# Side-chain changes in a minibinder against a Bacteroidaceae DNA-binding protein

The target was a terminase gpP N-terminus-related DNA-binding protein from Bacteroidaceae, possibly a single domain of it.

Target sequence: MADLKSEQKKMLARELYMIGNNTFEEIAQKVGAQRQTISRWAKAGKWDALKTGMSITREQSLKNMYQQLDEMNSAILARDPGKRHPDTKEADVMAKLATAIKKLENDVGISDIISVGMRFGEFLRRIDLDKAKEYVKLWDVFLKEQIK

The site was mostly helical, joining the target's N-terminal region to its C-terminal portion, and offered both hydrophobic and charged side chains. The starting design was a 66-residue minibinder that met this surface mainly through its second and third helices.

Starting binder sequence: SEIEEVIEEIEKLISEIINSDKDDKIDKLKLVKSVYIREAVYFKGSKDFLKNLKIIAEILEELKKS

Co-folded model of the target and the binder:
Amino acid sequence: MADLKSEQKKMLARELYMIGNNTFEEIAQKVGAQRQTISRWAKAGKWDALKTGMSITREQSLKNMYQQLDEMNSAILARDPGKRHPDTKEADVMAKLATAIKKLENDVGISDIISVGMRFGEFLRRIDLDKAKEYVKLWDVFLKEQIK
Amino acid sequence: SEIEEVIEEIEKLISEIINSDKDDKIDKLKLVKSVYIREAVYFKGSKDFLKNLKIIAEILEELKKS
């Protein structure tokens, strides 16, 4: 880690920031840089906004999709009796929205999956290194399935 | 494509490091895999995607050597 180029260290430092629970001093020690360098990189790369945007984008997308479904349903119900059902185009849009909502609600978020997996791996390393080694191999398989 | 070639290189390097079974590389490899996954999920299609994949491959090469 300490022998890496500045650009390589920056990429690793950003990931340590995104995972959470790391101070700039801790990140600096882990990548072999100074705290002030980590702070400068975080400011220049807008890491706080990036981290926040990943969380807010998911929640805002869910809110927007639910609002779209509600508006479509309200418009349909405002029609004359006997016509209070979606047409073919509306049914297709509603099905696509429902699929997108289901996918997004079931998605824990790759950022959260990474953070939990790394924390659990650190716990295992403290308890039993052999089990931690087996965990890493299985975790790699699981994560590859999440990228697809 | 060039992106697919770099992805194949990254996955080959990850496999080689795992197969070496070096204890001191476990946490470092986890971090690099975390970077790779975040890049693939959130930044696929960005103009810097290929450049960033190449940086990931370089980090893995250094980890393999150490």
């Amino acid at each position: 880690m300490a022998d890496l180029k500045s650009e390589q260290k920056k990429m690793l430092a950003r990931e340590l920031y995104m995972i959470g629970n790391n101070t700039f001093e801790e990140i600096a020690q882990k990548v072999g840089a100074q705290r002030q360098t980590i702070s400068r990189w975080a400011k220049a790369g807008k890491w706080d906004a990036l981290k926040t945007g990943m969380s807010i984008t998911r929640e805002q997308s869910l809110k927007n999709m639910y609002q779209q479904l509600d508006e479509m349903n309200s418009a349909i119900l405002a029609r004359d009796p006997g016509k209070r059902h979606p047409d073919t185009k509306e049914a297709d849009v509603m099905a696509k929205l429902a699929t997108a909502i289901k996918k997004l609600e079931n998605d824990v978020g790759i950022s959260d999956i990474i953070s939990v997996g790394m924390r659990f791996g650190e716990f295992l390393r403290r308890i039993d290194l052999d089990k931690a080694k087996e965990y890493v191999k299985l975790w790699d398989v699981f994560l590859k399935e999440q990228i697809k | 494509s060039e992106i697919e070639e770099v992805i194949e290189e990254i996955e080959k390097l990850i496999s080689e490091i795992i197969n070496s079974d070096k204890d001191d590389k476990i946490d470092k490899l986890k971090l690099v895999k975390s970077v790779y996954i975040r890049e693939a999920v959130y930044f696929k299609g960005s103009k810097d995607f290929l450049k960033n994949l190449k940086i990931i491959a370089e980090i893995l090469e250094e980890l393999k050597k150490s």

All structures and binding effects described here were computed rather than measured, and may be mistaken. Each step mutated the running best, initially the starting design, and was compared with it. Mutations always refer to the binder.

## 1. R38Q

Binder R38, in helix 2, formed a salt bridge with target E15, hydrogen-bonded to target S111 and lay against target M18 and M54. With glutamine there, the design came out far behind in the prediction and was dropped. Q38 retained only a contact with target E15. The shorter, neutral side chain probably lacked the reach and charge with which arginine linked these parts of the site.

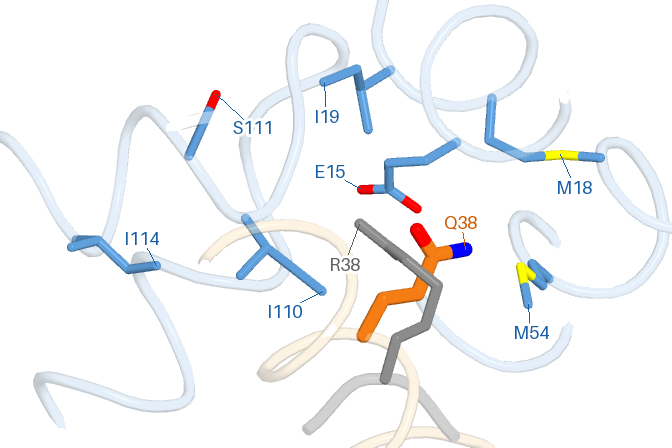
R38Q beside target E15, M18, M54 and S111, with the old side chain gray, the new one orange and target residues blue. Each close-up shows one of several predicted models, with close polar atoms joined by dashes; the text counts only contacts that most of the models share.

## 2. D23A

In helix 2, binder D23 touched target L129 and formed a salt bridge with target K133. Alanine left predicted binding essentially unchanged and was not adopted. A23 had no lasting contact with the target, suggesting that this ion pair contributed little, as is common where water competes for the charges.

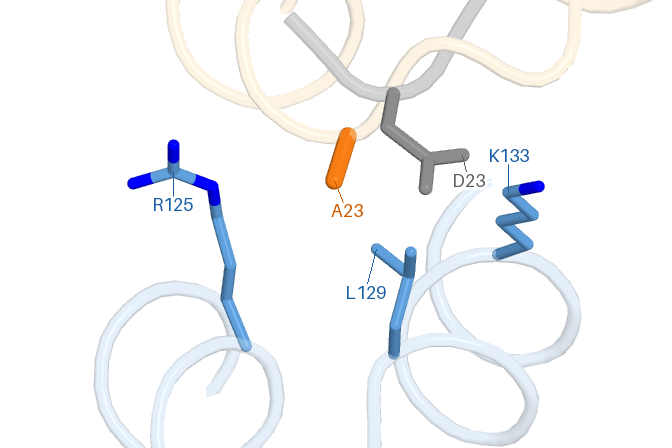
D23A with target R125, L129 and K133.

## 3. Y36L+F43R

Both positions lay in helix 2, where binder Y36 made no consistent target contact and F43 rested against target L50 and M54. The double mutant was much less likely to bind, by the model, and was discarded. No reliable binding arrangement emerged. Placing a charge against a hydrophobic patch was a plausible cause, although Y36L might also have disturbed the binder itself.

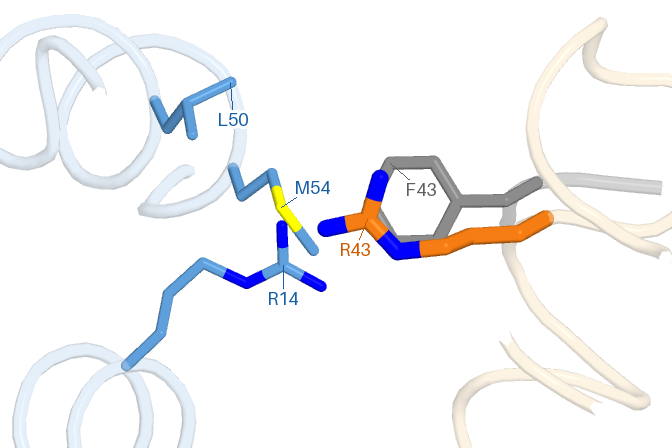
F43R with target R14, L50 and M54.

## 4. K33L

Binder K33, in helix 2, lay against target D140 and formed a salt bridge with it. Leucine was predicted to weaken binding sharply and was rejected. The model could not place this variant with confidence. A likely explanation was that a branched hydrocarbon, unable to form hydrogen bonds, suited the polar surroundings of the target aspartate poorly.

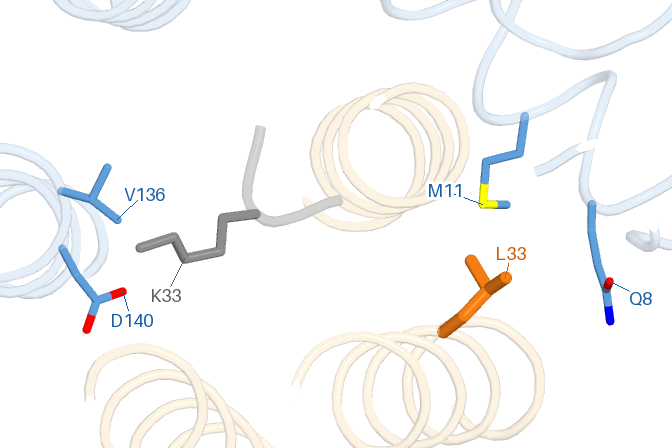
K33L overlaid on the earlier design's pose, with target V136 and D140.

## 5. S34G+F43M

Along helix 2, binder S34 hydrogen-bonded to target E15, while F43 covered target L50 and M54. The pair came out behind in the prediction and was not kept. G34 only grazed target E15 and I114, M43 found no steady partner, and binder R38 lost packing against target E15 and M54. Either the loss of the aromatic ring or glycine's tendency to loosen helices could have been responsible.

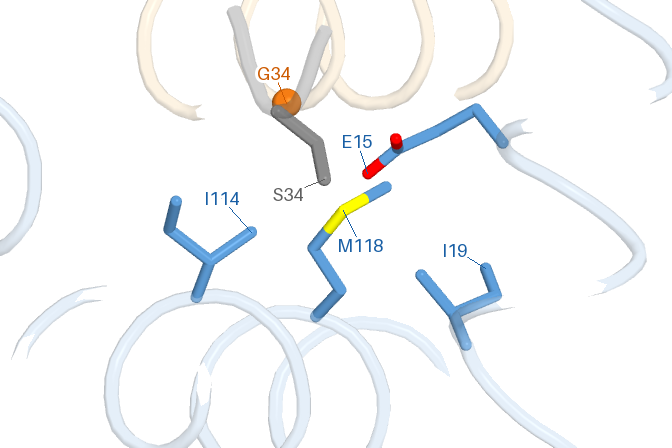
S34G with target E15, I114 and M118.

## 6. K28I+Y42F

Binder K28 touched target M1, and Y42 touched target M54, both from helix 2. The resulting design was expected to be a stronger binder and became the running best.

I28 stayed against target M1, while F42 contacted target I110 and S111 as well as M54. Elsewhere, binder I18 reached target D140, binder I26 reached target A132, and binder K30 hydrogen-bonded to the backbone of target G121. Both mutations removed a polar group next to a methionine, which may have made burial easier, but their contributions were not separated.

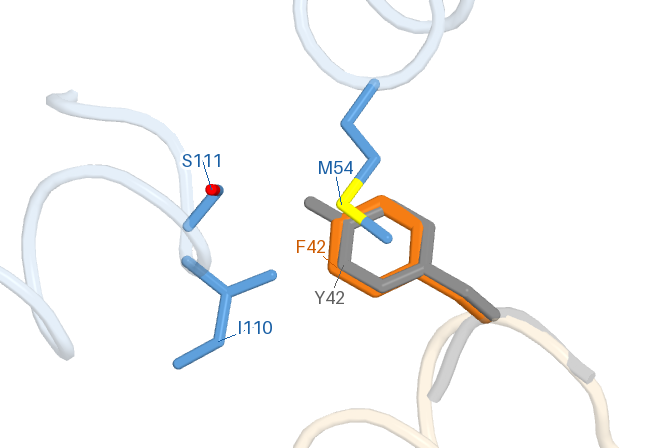
Y42F with target M54, I110 and S111.

## 7. I18H+K30N

Binder I18, in helix 1, lay against target K137 and D140. K30, in helix 2, touched target M118 and V136 and hydrogen-bonded to the target G121 backbone. The variant came out about level in the prediction, so the running best stood. H18 merely brushed target V136 and K137, and N30 kept only target V136. The lost contacts were perhaps of little value, although the two mutations could have offset each other.

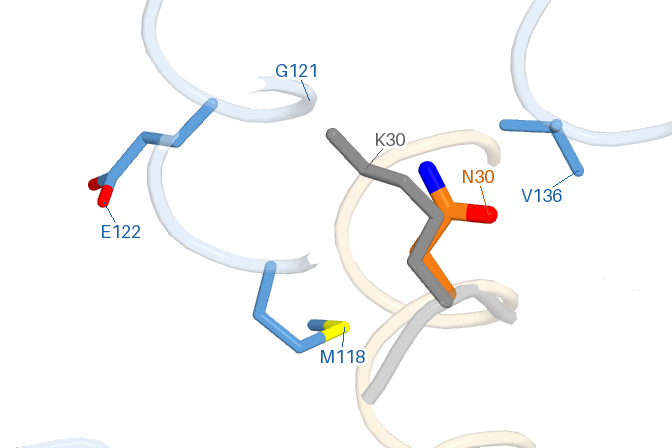
K30N with target M118, G121 and V136.

## 8. I18K

Binder I18, still against target K137 and D140, was replaced with lysine. This was predicted to weaken binding and was not retained. K18 made only marginal contact with target D140, and binder D21 and D23 lost their salt bridges to target K133. Since histidine had been tolerated in step 7, the trouble may have been a full positive charge near the target's lysines, more than the loss of isoleucine.

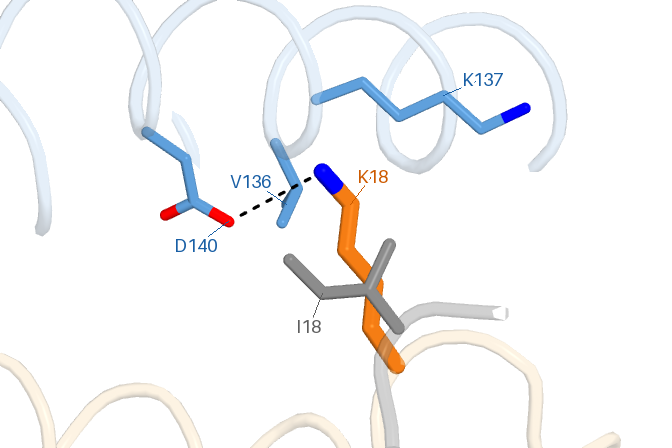
I18K with target V136, K137 and D140.

## 9. D21L+E39D

Binder D21, in the loop before helix 2, formed a salt bridge with target K133, and E39, within that helix, formed one with target R14. The mutant was expected to be a far weaker binder and was set aside. Its position on the target was uncertain, so contacts could not explain the result. Aspartate often stabilizes turns but is less favorable than glutamate inside helices, so either mutation might have strained the binder's fold.

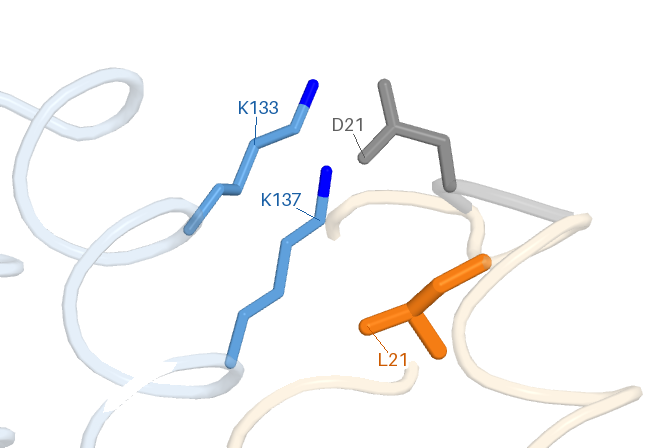
D21L overlaid on the earlier design's pose, with target K133 and K137.

## 10. L31Y+N52L

Binder L31, in helix 2, nestled among target L12, E15, L16 and M118, while N52, in helix 3, touched target M11. Together, the mutations left the design much less likely to bind, by the model, and neither was kept. No dependable complex was obtained. Tyrosine may have been too bulky for the space that leucine filled, though an effect of N52L could not be excluded.

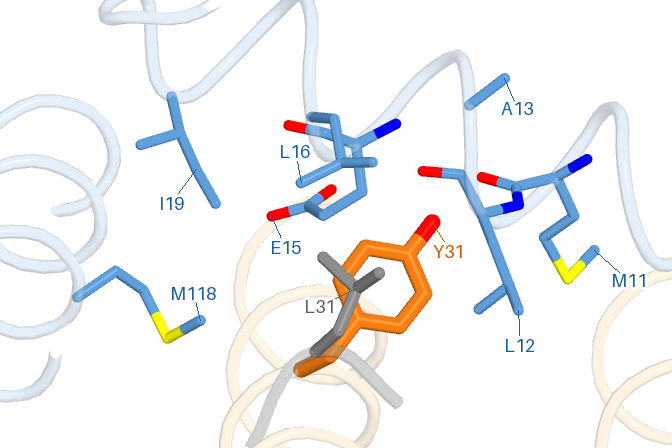
L31Y overlaid on the earlier design's pose, with target L12, E15, L16 and M118.

## 11. E39M+N52Y

These mutations replaced binder E39, the partner of target R14, and binder N52, the neighbor of target M11. The prediction put this design far behind, and it was dropped. Again the model settled on no convincing arrangement. Each position had now featured in two large predicted setbacks, but never alone, so neither a disrupted ion pair nor crowding near target M11 could be singled out.

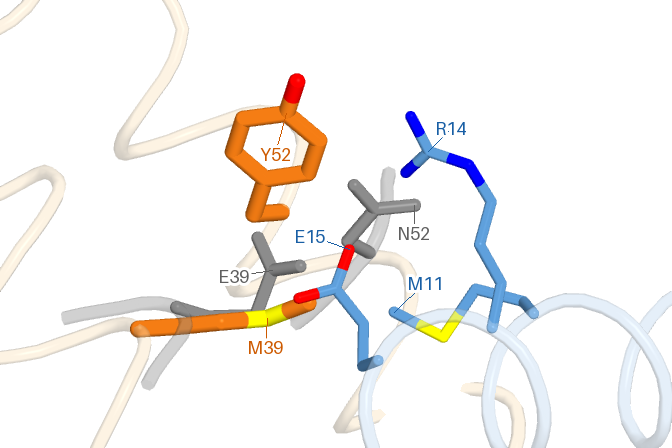
E39M+N52Y with target M11, R14 and E15.

## 12. K30M+A40I

In helix 2, binder K30 contacted target M118, V136 and the G121 backbone, while A40 had touched target I147 in the starting design. The combination was predicted to strengthen binding and became the running best.

M30 gave up the hydrogen bond but fitted against target M118, G121, Y135, V136 and W139, whereas I40 only skimmed target I147. Binder V41 also reached target I147, binder E11 gained a salt bridge to target K144, and binder D21 lost its bridge to target K133. A flexible, uncharged side chain in a largely hydrophobic pocket was a plausible source of the gain, but K30M was not tested alone.

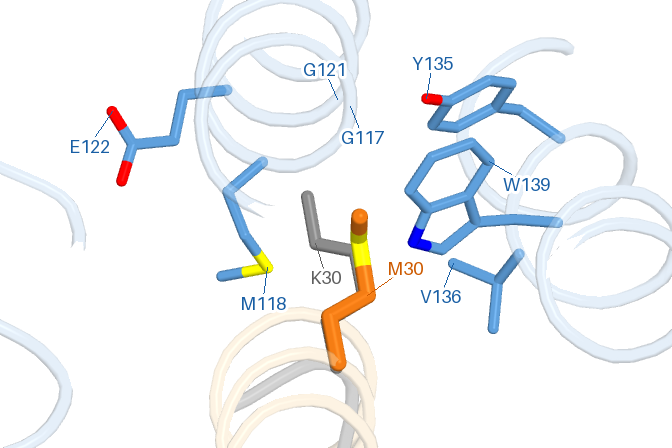
K30M with target M118, G121, Y135, V136 and W139.

## 13. M30L+K33Q

Binder M30 occupied the pocket just described, and K33 both paired with target D140 and hydrogen-bonded to the target V136 backbone. The variant was about as likely to bind, by the model, and was not carried forward. L30 preserved the pocket contacts except target W139, while Q33 lost the salt bridge but kept the backbone hydrogen bond. Set against K33L, this suggested that hydrogen bonding mattered more than charge at binder position 33.

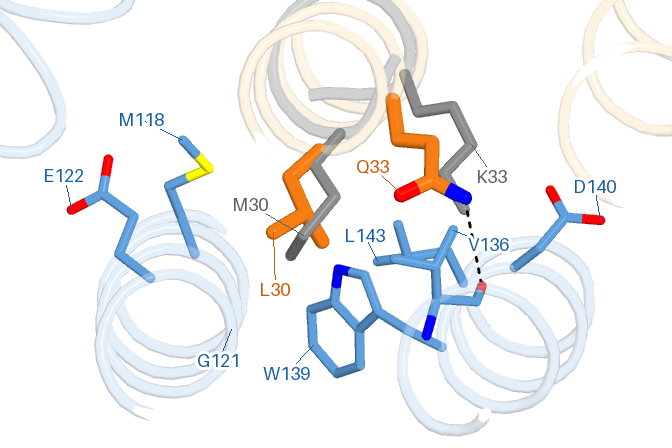
M30L+K33Q with target M118, V136, W139 and D140.

## 14. S34Q+R38L

Binder S34 hydrogen-bonded to target E15 and touched target M118. R38 bonded to target E15 and S111 and lay along target M18, M54 and I114. The mutant was expected to be a much weaker binder and was rejected. Q34 contacted target I114 and M118, and L38 contacted target I19 and I114, leaving neither engaged with target E15. As in step 1, losing arginine's polar interactions was a likely cause, although the larger residue at position 34 may have contributed.

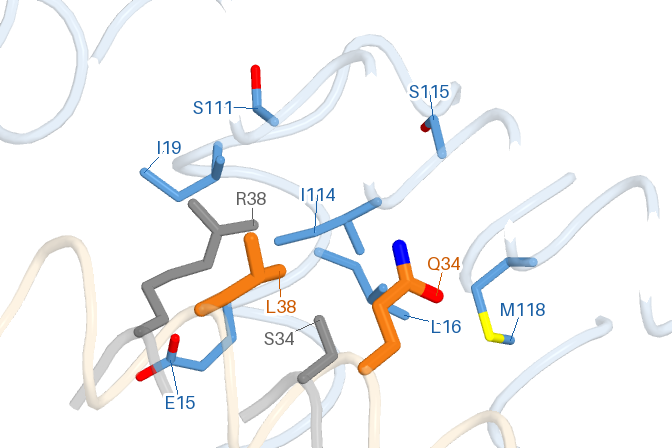
S34Q+R38L with target E15, I19, S111, I114 and M118.

## 15. K33H+R38E

Binder K33 and R38 formed salt bridges with target D140 and E15, respectively. Replacing both was predicted to weaken binding, and the running best was retained. H33 still hydrogen-bonded to target D140 and also touched target L143. E38 kept contact with target I114 but brought a negative charge close to target E15, making repulsion and the lost arginine contacts the likelier explanation.

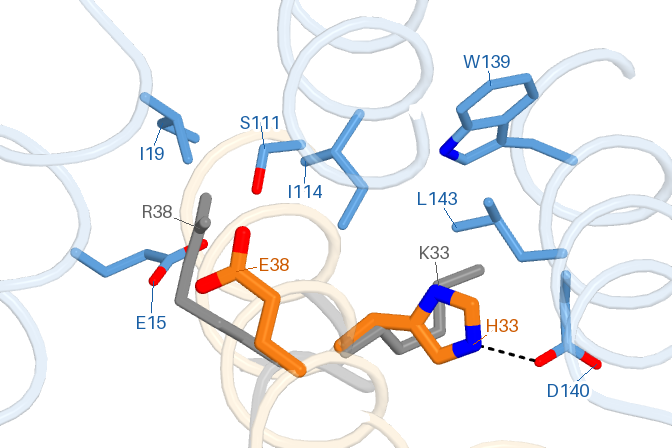
K33H+R38E with target E15, I114, D140 and L143.

## 16. I26M

Binder I26, early in helix 2, rested against target K133 and V136. Methionine made no appreciable difference to predicted binding and was not adopted. M26 kept only target V136, and a few contacts elsewhere lapsed, including that of binder M30 with target G121. The position appeared to tolerate either hydrophobic shape.

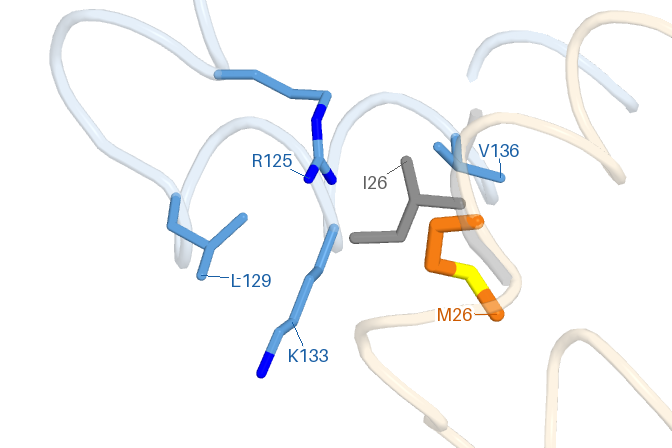
I26M with target K133 and V136.

## 17. D27L

Binder D27, also in helix 2, formed a salt bridge with target R125. The leucine variant came out ahead in the prediction and became the running best. L27 lay against target E122 and R125, while binder S34 lost its hydrogen bond to target E15 and binder E11 its bridge to target K144. Leucine probably covered the hydrocarbon stems of its charged neighbors, removed an acid near target E122 and suited the helix better.

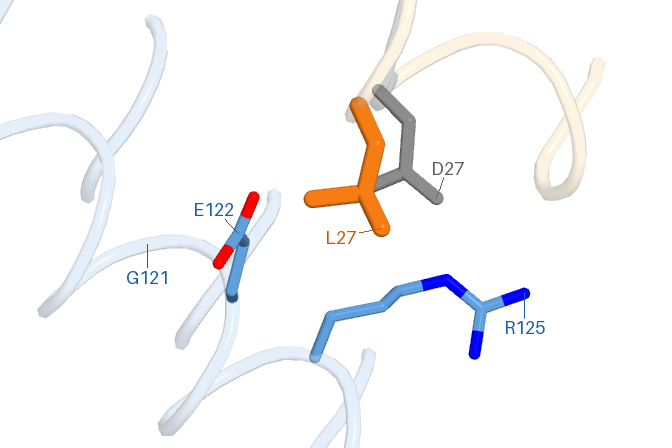
D27L with target G121, E122 and R125.

## 18. R38E+F42Q

Binder R38 still bonded to target E15 and S111, and F42 lay on target M54 and I110. With both replaced, the design was less likely to bind, by the model, and was discarded. Both new residues hydrogen-bonded to target S111, but E38 sat near the like charge of target E15. Neither touched target M54, and binder F43 lost target L50 and M54. The hydrogen bonds apparently did not make up for the lost salt bridge and hydrophobic cover.

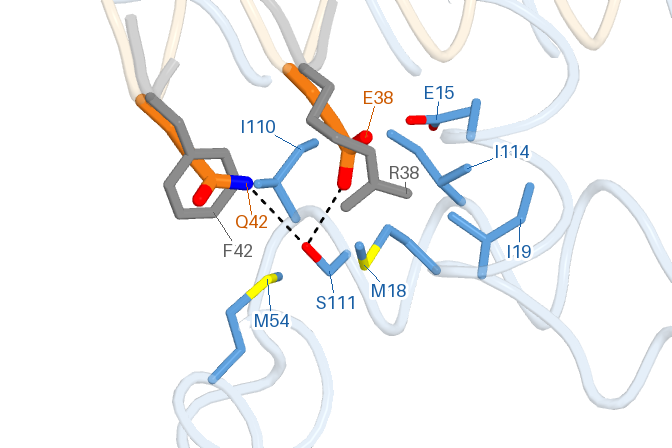
R38E+F42Q with target E15, M54, I110 and S111.

## The best design and what the target favored

The best design came from step 17 and carried D27L+K28I+K30M+A40I+Y42F. It was expected to be a far stronger binder than the starting design, and its interface was modelled with confidence.

Final binder sequence: SEIEEVIEEIEKLISEIINSDKDDKILILMLVKSVYIREIVFFKGSKDFLKNLKIIAEILEELKKS

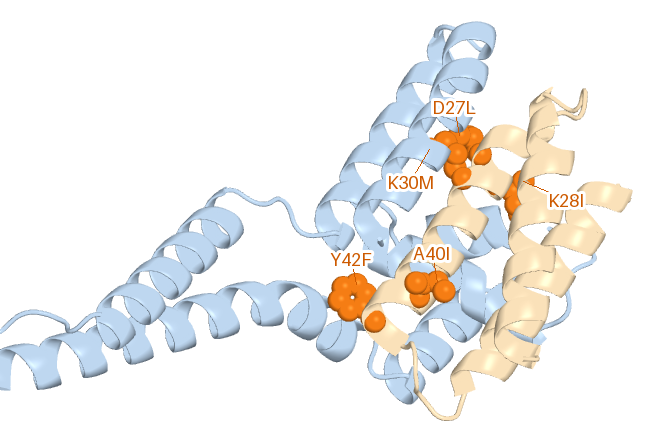
The final complex, with the target pale blue, the binder pale orange and side chains that differ from the start as orange spheres.

The predictions favored a largely hydrophobic helix 2 with selected polar anchors. Arginine at binder position 38, facing target E15 and S111, was best supported, as every variant lacking it fell behind. Position 33 suited a hydrogen-bonding side chain near target V136 and D140, either lysine or, alongside M30L, glutamine.

Leucine was favored at binder position 27, against target E122 and R125. Paired mutations supported methionine or leucine at 30, in the pocket lined by target M118, Y135 and V136, isoleucine at 28 near target M1, and phenylalanine at 42 and 43 over target L50, M54 and I110. Binder L31 contacted target L12 and L16, while the unmutated binder I37, V41, I55 and I59 added further hydrophobic packing.

The predictions argued against lysine at binder position 18, leucine at 33 and an acid facing target E15. Less certainly, they disfavored bulky residues at 31 and 52 and changes at 21, 34 and 39. Salt bridges had to be judged individually, since those from binder D23 and D27 proved dispensable in the model.